Designing a minibinder against a bacterial DUF1353 domain-containing protein

A tryptophan on a target loop was the most distinctive residue of this site, offering both a broad aromatic face and hydrogen-bonding partners. A second tryptophan lay on a helical stretch, among leucines and arginines. The target was a bacterial DUF1353 domain-containing protein, and the binder was a helical minibinder of 72 residues. Every structure and binding outcome described here was predicted by computation, and none was measured.

Target sequence: MKTTAIKVEGIELIVPDFLVDLWPHHLRLDDFPSFCGAGSGLGDAIVPEKCWGLVLSPACFIHDISWLVCEASWAGFHQSNSMFVHNMLALNSRSRWLLKQLRAYRIVSYFNAVDTVGAHYFWADKKHARAADPLAIAGVRSRLDRLGITAT

Starting binder sequence: NDDGDLSDEAYEALDRLADAMERLAESDNIEGDVPAVLDAYDDVMSNLSDGELKYQARRLVNDFLEEVVRSQ

Backbone model:
Amino acid sequence: MKTTAIKVEGIELIVPDFLVDLWPHHLRLDDFPSFCGAGSGLGDAIVPEKCWGLVLSPACFIHDISWLVCEASWAGFHQSNSMFVHNMLALNSRSRWLLKQLRAYRIVSYFNAVDTVGAHYFWADKKHARAADPLAIAGVRSRLDRLGITAT
Amino acid sequence: NDDGDLSDEAYEALDRLADAMERLAESDNIEGDVPAVLDAYDDVMSNLSDGELKYQARRLVNDFLEEVVRSQ
């Protein structure tokens, strides 16, 4: 899956290429809609919305999309999870050093859980074999439009 | 389990602990600066609920103090 680094509020996030033009610029990172936990319906159900006050939802948002649009393979699964831990740590980059370390330990445990237990959920919900399948992208766009979070 | 918001009191206690640990790490008077770390540590332990954050904070401070003592 092809990815691009974008900078949002000074924070570097890794996203699937198609999401660059769809990024919801009207949303604040610290007040992002809920995409973590059971409400996501995906393998990040064990990831909380907040990690001791740090909002993780932007990373969960990217991860949910990455799972839907990556190749139906272990390589696609692990790449999406690697992006997830990168993005969570990027959100943690502004934390003061003590809390940054404590949050980082917790974030790594979320990644490990997603990268192991999450495989069950990934394969159960995976519908498209090809990376960036146009039908998968259209499904993502339709879902975001229904949630009212895409840019016009 | 201990996911969610972090209270203002907990943030303030963690900030005081971070300040005390920074001071001790750069200190010319290790014995004189340890009490401030221990006092701030006690405040953090009092302001965190039992759970993973409290456990990890305890381990981090204990490891830090062991390293400071070993460096003498």

In the starting model, the binder's opening loop ran along the target's loop, with the backbone of binder G4 hydrogen-bonded to target W52 and G53. Binder D3 and D5 formed salt bridges with target R106 and K50. The binder's first helix lay against target R96, W97, L98 and L99, while its third helix met W52, Q101, L102 and R106. Each candidate carried one or two substitutions in the binder and was compared with the template, meaning the best design up to that point.

The first candidate, L17→Y, was predicted to make the binder far less sticky toward the target. Leucine 17, on the first helix, had rested against target L98, and the tyrosine variant had no reliable bound pose. A larger ring with a polar tip probably fitted poorly where two leucines had met.

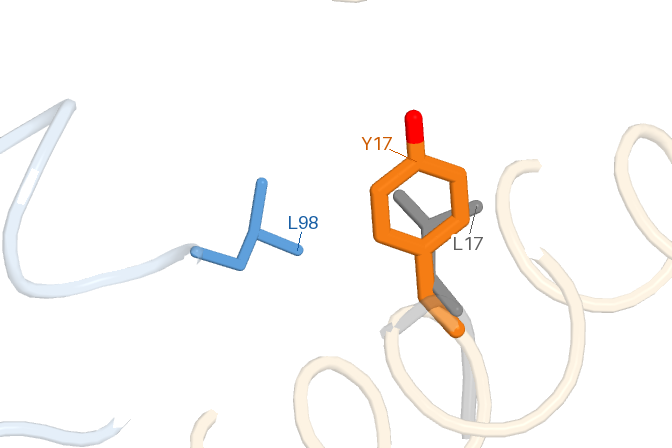
L17→Y laid onto the earlier pose beside target L98, with the old side chain gray, the new one orange and the target's residues blue. In every panel, a dashed line is a polar contact in that particular model; the description keeps to bonds found in a majority of the models.

Next to the template, the A18→S variant was predicted to bind worse. This first-helix alanine had sat against target W97 and L98, and with serine the complex could not be modelled confidently. The added hydroxyl may have been too bulky or too polar for that spot.

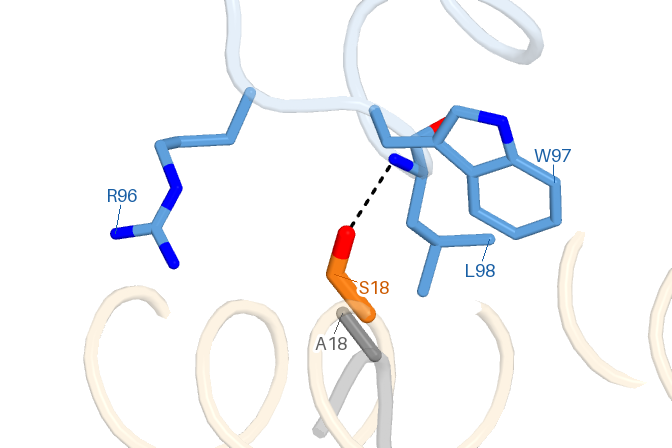
A18→S with target R96, W97 and L98.

For D3→L with E22→T, the prediction was weakened binding. Binder D3 had paired with target R106, while E22 on the first helix had formed a salt bridge with R96 and both hydrogen-bonded to and leaned on W97. No dependable pose emerged. Both acids were removed together, so neither could be blamed alone.

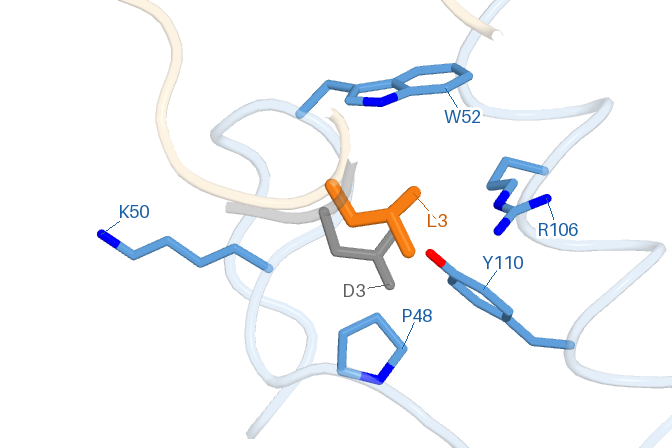
D3→L with target P48, K50, W52, R106 and Y110.

M21→K was expected to hinder binding severely. The first-helix methionine had lain against target W97, and the lysine variant could not be placed with confidence. Lysine is similarly long and flexible, so the likely problem was its charge, on a nonpolar surface close to target R96.

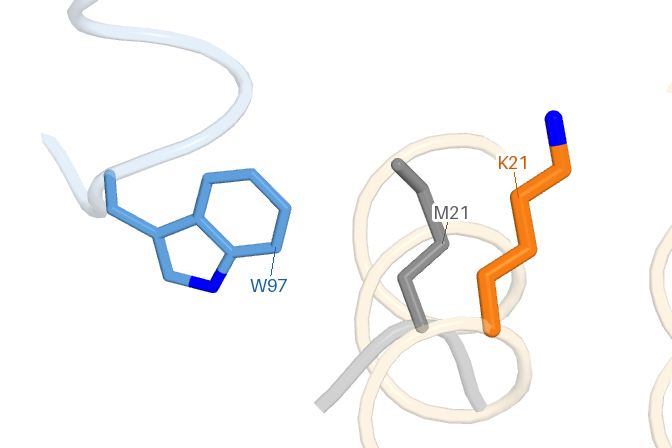
M21→K laid onto the earlier pose beside target W97.

E22→R with L53→M left the modelled binder about as sticky as before. Arginine 22 still lay against target W97 but lost the hydrogen bond and the R96 salt bridge, and binder D19 lost its bridge to R96 too. On the third helix, methionine 53 kept target W52 but let go of L102. New packing of binder L6, L14 and D15 against target W52, L99 and R96, respectively, may have compensated. The template was unchanged.

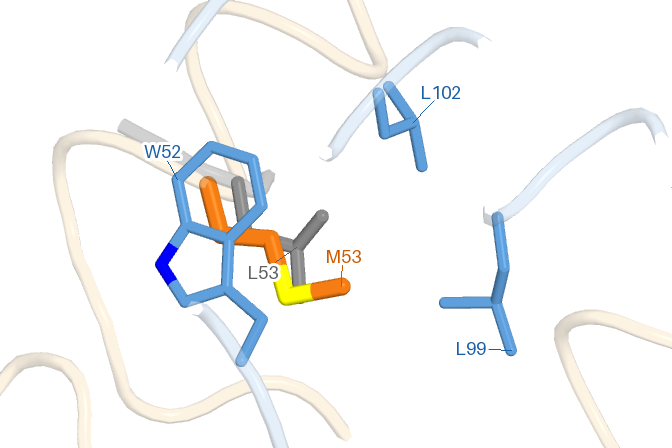
L53→M with target W52, L99 and L102.

Compared with the template, the L14→R variant was predicted to bind far worse. This first-helix leucine had only grazed target L98, L99 and L102, yet its replacement left no credible pose. Arginine presumably brought a large, charged group into a cluster of leucines, a reminder that light contact need not mean freedom to substitute.

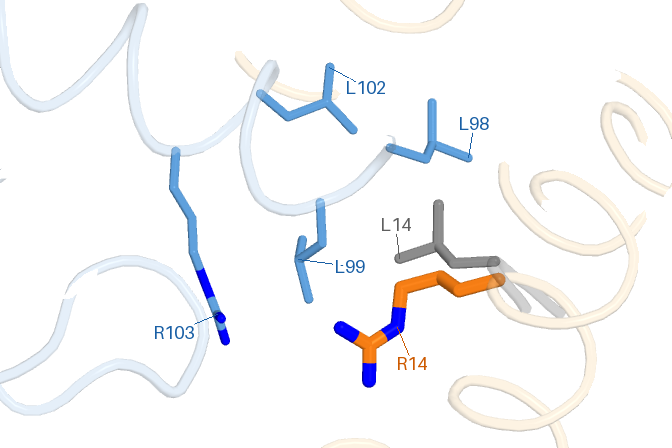
L14→R laid onto the earlier pose among target L98, L99, L102 and R103.

The computed verdict on D3→P with L60→F was essentially unchanged binding. On the third helix, phenylalanine 60 kept the leucine's contacts with target L98, Q101 and L102 and reached W97 and Y105 as well. Proline 3, however, gave up the R106 salt bridge and merely brushed W52, while binder A57 lost touch with L102. A gain and a loss may have cancelled, and the pair was not kept.

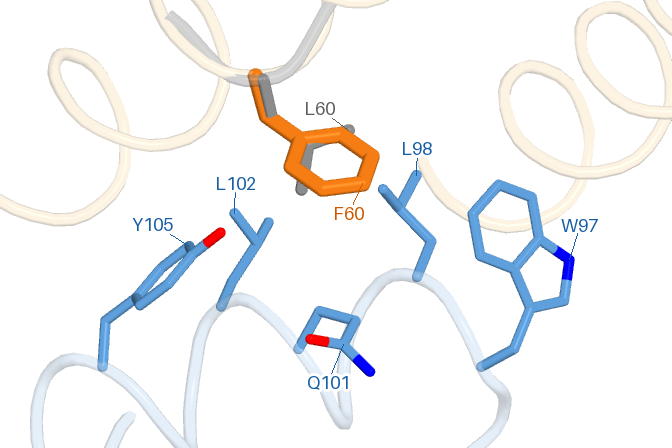
L60→F with target W97, L98, Q101, L102 and Y105.

Y11→E with V44→A was predicted to help binding greatly, and this candidate became the template. On the first helix, glutamate 11 stayed against target L99 but lost the tyrosine's hydrogen bond to R103. Position 44, on the second helix, had no lasting target contact in either form. Elsewhere, binder L6 and D50 settled against target W52, with D50 adding a hydrogen bond. An acid may have suited the arginine-rich surroundings, or the smaller side chains may have let the binder seat differently, but the two substitutions were never separated.

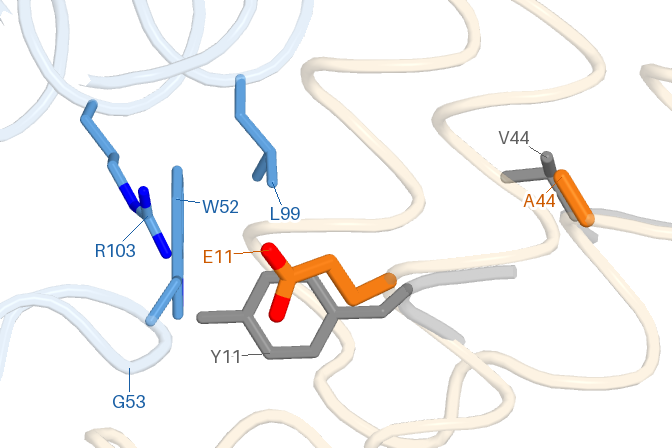
Y11→E and V44→A, with target W52, G53, L99 and R103.

A18→G made the binder stickier in the prediction and was carried forward. The contacts did not explain the gain: glycine hardly met target W97 and L98, binder E22 lost its hydrogen bond to W97, and binder D50 no longer packed against W52. Since serine had fared worse than alanine here, one reasonable inference was that space was tight, enough to outweigh glycine's usual cost in a helix.

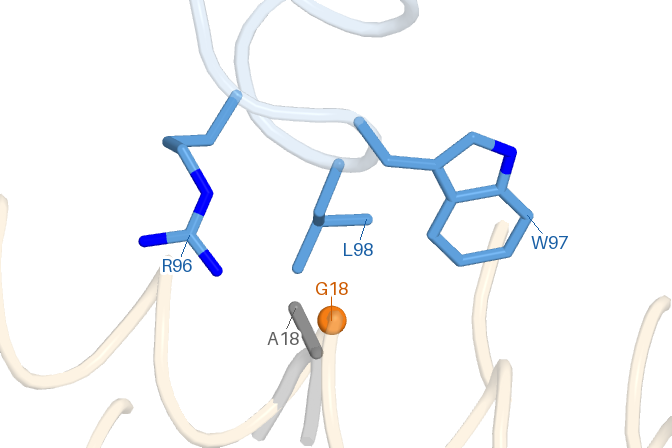
A18→G with target R96, W97 and L98.

Against this new template, the variant with E11→Q and E22→A was predicted to bind worse. Glutamine 11 still touched target L99, whereas alanine 22 no longer reached W97. The lost tryptophan contact could have been responsible, as could the removal of negative charge near the target's arginines.

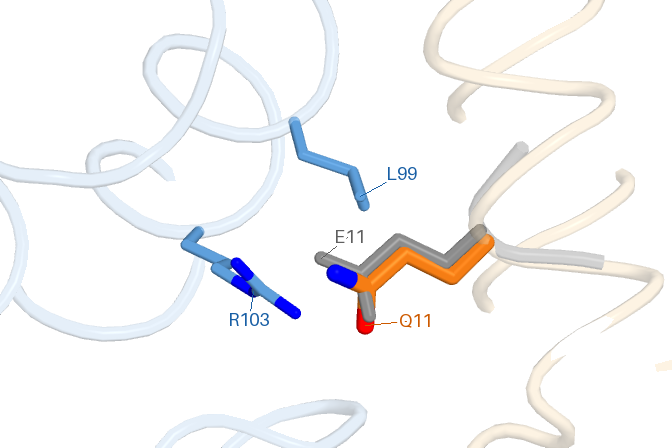
E11→Q with target L99 and R103.

For E22→Q with L60→F, the prediction was improved binding, and both entered the template. Glutamine 22 preserved the packing on target W97, and phenylalanine 60 added W97 to the existing contacts with L98, Q101 and L102. Binder D3 also gained packing against target P48 and hydrogen bonds to W52, including one between backbones. The larger ring plausibly covered the nonpolar patch more fully, although L60→F was never tried alone.

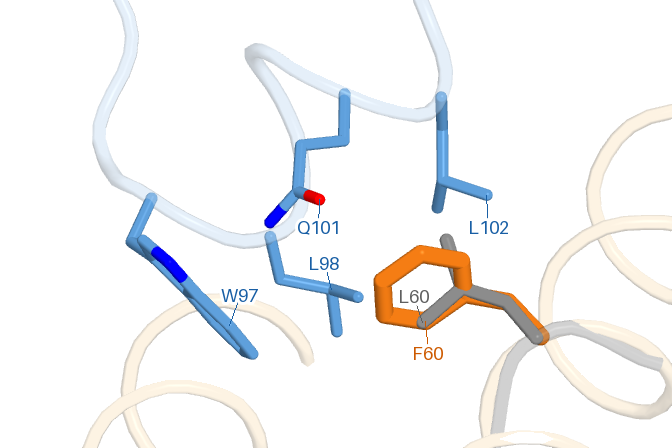
L60→F with target W97, L98, Q101 and L102.

M21→D with F64→N was expected to hinder binding badly. Methionine 21 had covered target W97 and L98, and F64 on the third helix had also lain against W97. With short polar residues at both positions, no trustworthy pose remained. The shares of the loss were unknown, but it agreed with the earlier lysine result in suggesting that W97 needed nonpolar neighbours.

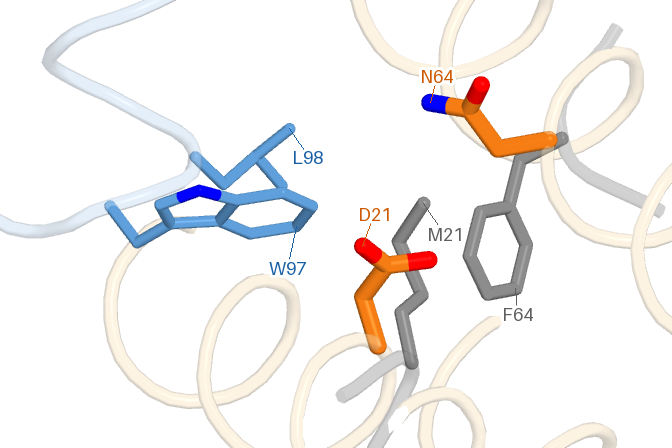
M21→D and F64→N, with target W97 and L98.

N1→Q with L17→R rendered the modelled binder much less sticky. The terminal asparagine had only skimmed target I46, P48, R106 and Y110, while leucine 17 had pressed against L98. The variant had no convincing pose. Arginine was the likelier cause, since tyrosine, also larger and more polar than leucine, had given a similar result there by itself.

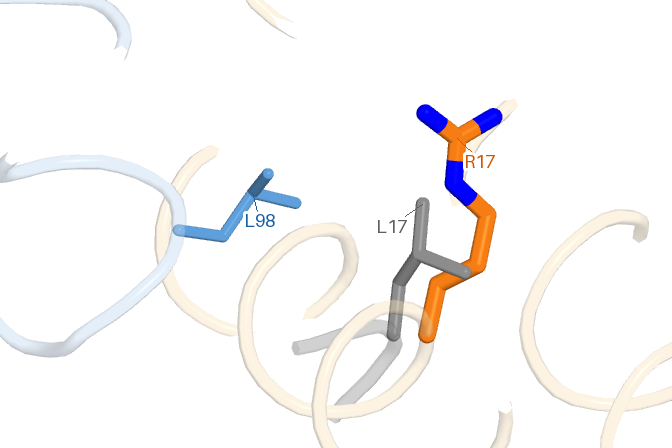
L17→R laid onto the earlier pose beside target L98.

Beside the template, the D2→P variant was predicted to bind about equally well. Either residue at this loop position made only glancing contact with target W52, and neighbouring binder D3 lost its packing on P48. The side chain at position 2 apparently mattered little, and the aspartate stayed.

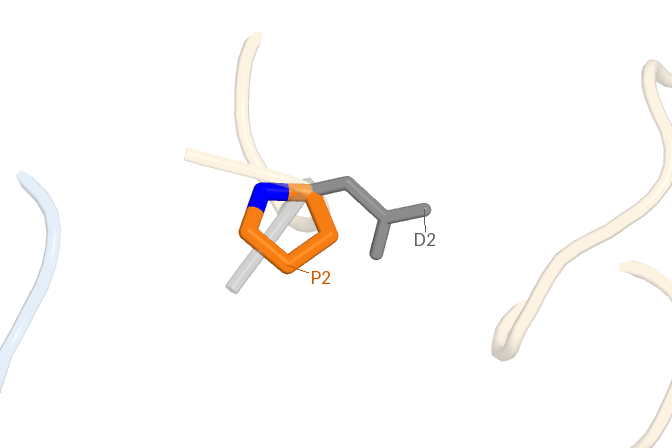
D2→P, with no target residue close enough to be drawn.

The computed verdict on E52→Q with L53→W, both on the third helix, was little change in binding. Glutamine gave up the salt bridge to target R106 and the packing on target W52. Tryptophan 53 extended the leucine's contact with W52 to C51 and R106, and binder L14, L48 and Q56 also engaged W52. However, binder D3 lost its hydrogen bonds to that residue and its contact with P48. One way of holding the target loop seemed to have been traded for another, and the template stood.

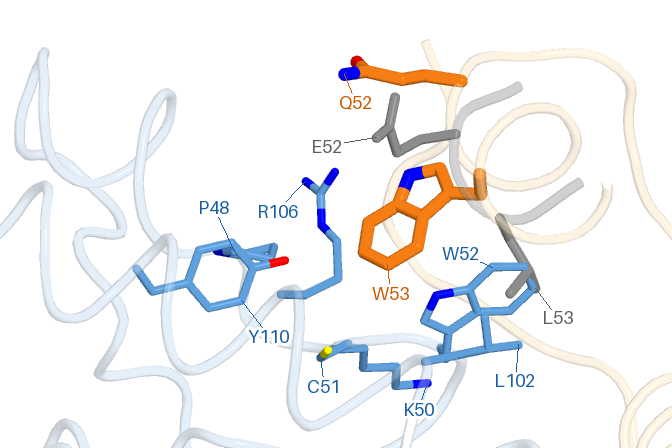
L53→W and E52→Q, with target P48, K50, C51, W52, L102, R106 and Y110.

D43→V was predicted to be roughly neutral for binding and was not adopted. Neither side chain at this second-helix position made steady contact with the target, which probably explained why even the loss of a charge went unnoticed.

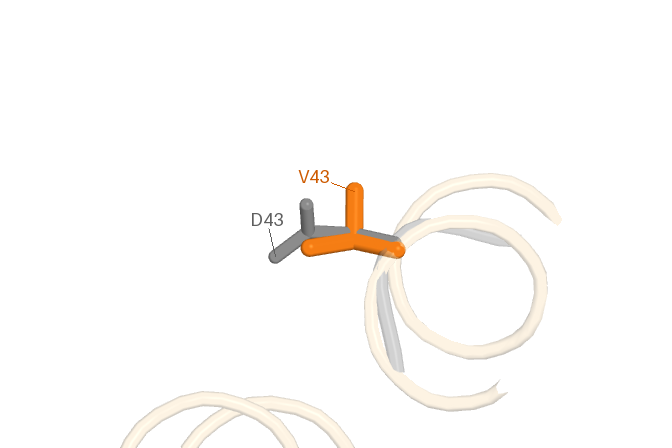
D43→V, with no target residue near enough to be shown.

N1→E left the binder about as sticky as the template in the prediction. The asparagine's faint contacts with target I46, P48, R106 and Y110 disappeared, and glutamate found no stable partner. The chain end was probably too mobile to benefit from an acid near R106, so the asparagine remained.

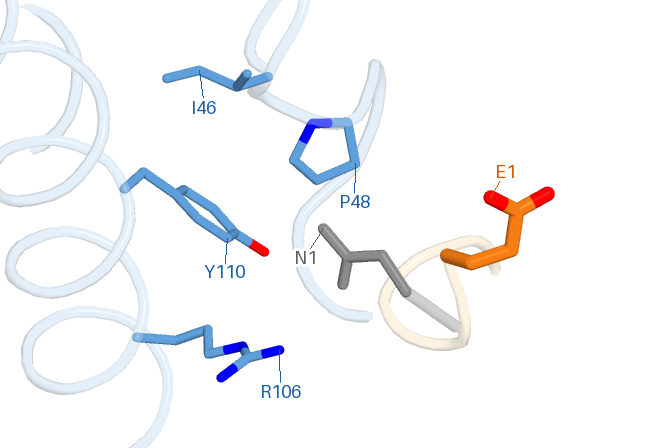
N1→E with target I46, P48, R106 and Y110.

Relative to the template, the variant with L53→F and F60→R was predicted to bind far worse. Phenylalanine 53 kept target W52 and added L102. Arginine 60 hydrogen-bonded to target Q101 and touched L102 but abandoned W97 and L98. Binder E11 gained a salt bridge with target R103, while binder D3 lost P48 and its hydrogen bonds to W52. Because position 53 had accepted other large nonpolar residues in earlier pairs, suspicion fell on the arginine. The new polar contacts apparently could not repay the lost packing.

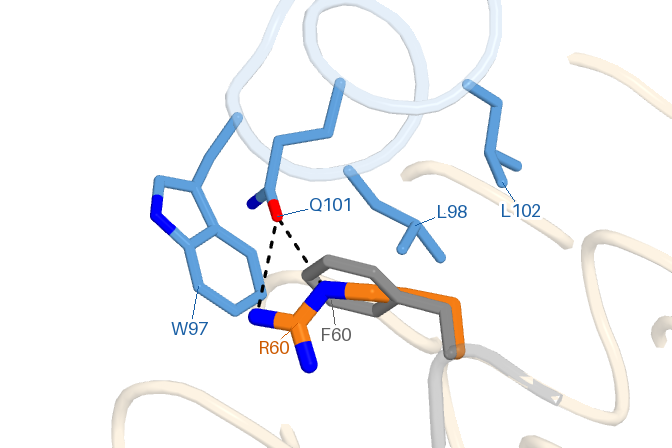
F60→R with target W97, L98, Q101 and L102.

For E11→F with M21→F, the prediction was greatly weakened binding. Phenylalanine 11 kept target L99 and added R96, while phenylalanine 21 kept W97 but lost L98. Binder D15 gained a salt bridge with R96 and Q56 met target W52, but D3 lost its packing on P48 and W52 and a hydrogen bond to the latter. Rigid rings on the first helix may have shifted the binder, though neither substitution was isolated.

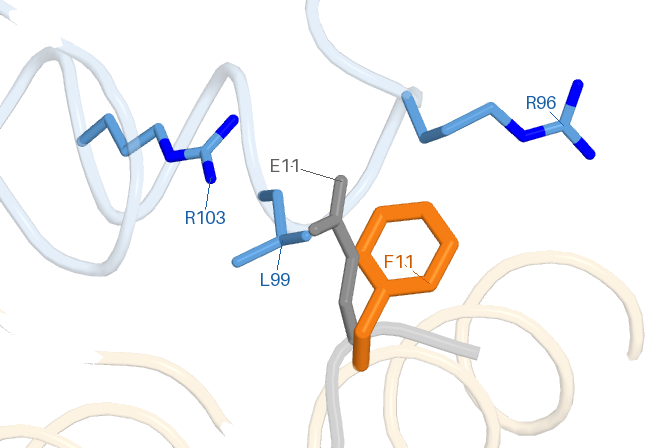
E11→F with target R96, L99 and R103.

The best design overall was therefore the template carrying Y11→E, V44→A, A18→G, E22→Q and L60→F. It was predicted to bind far better than the starting design, and its interface was modelled with confidence.

Final binder sequence: NDDGDLSDEAEEALDRLGDAMQRLAESDNIEGDVPAVLDAYDDAMSNLSDGELKYQARRFVNDFLEEVVRSQ

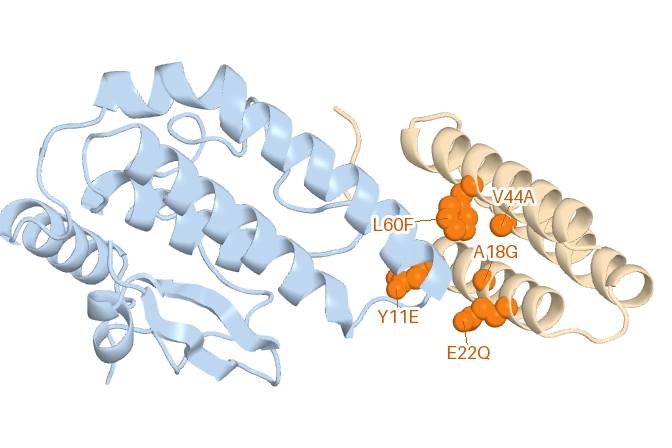
The whole final complex, with the target pale blue, the binder pale orange and the side chains that differ from the start as orange spheres.

Taken together, the predictions favored a close nonpolar fit over target W97, L98, L99 and L102. This came from binder leucines at 14 and 17, a flexible methionine at 21 and phenylalanines at 60 and 64, with glycine preferred at 18. With the caution owed to paired substitutions, they also favored glutamate over an aromatic ring at 11, and a side chain at 22 long enough to reach W97, such as glutamine.

Around target W52, the favored design kept backbone hydrogen bonds from binder D3 and G4, with nonpolar support from L6 and position 53, where several large side chains appeared acceptable. Acids lined the rim: binder D3 and E52 paired with target R106, D5 with K50, and D19 with R96. Binder positions 1, 2 and 43 made little predicted difference. The changes to avoid were charged residues at 14, 17, 21 or 60, added bulk at 17 or 18, and any exchange of the nonpolar cover on W97 and L98 for polar contacts.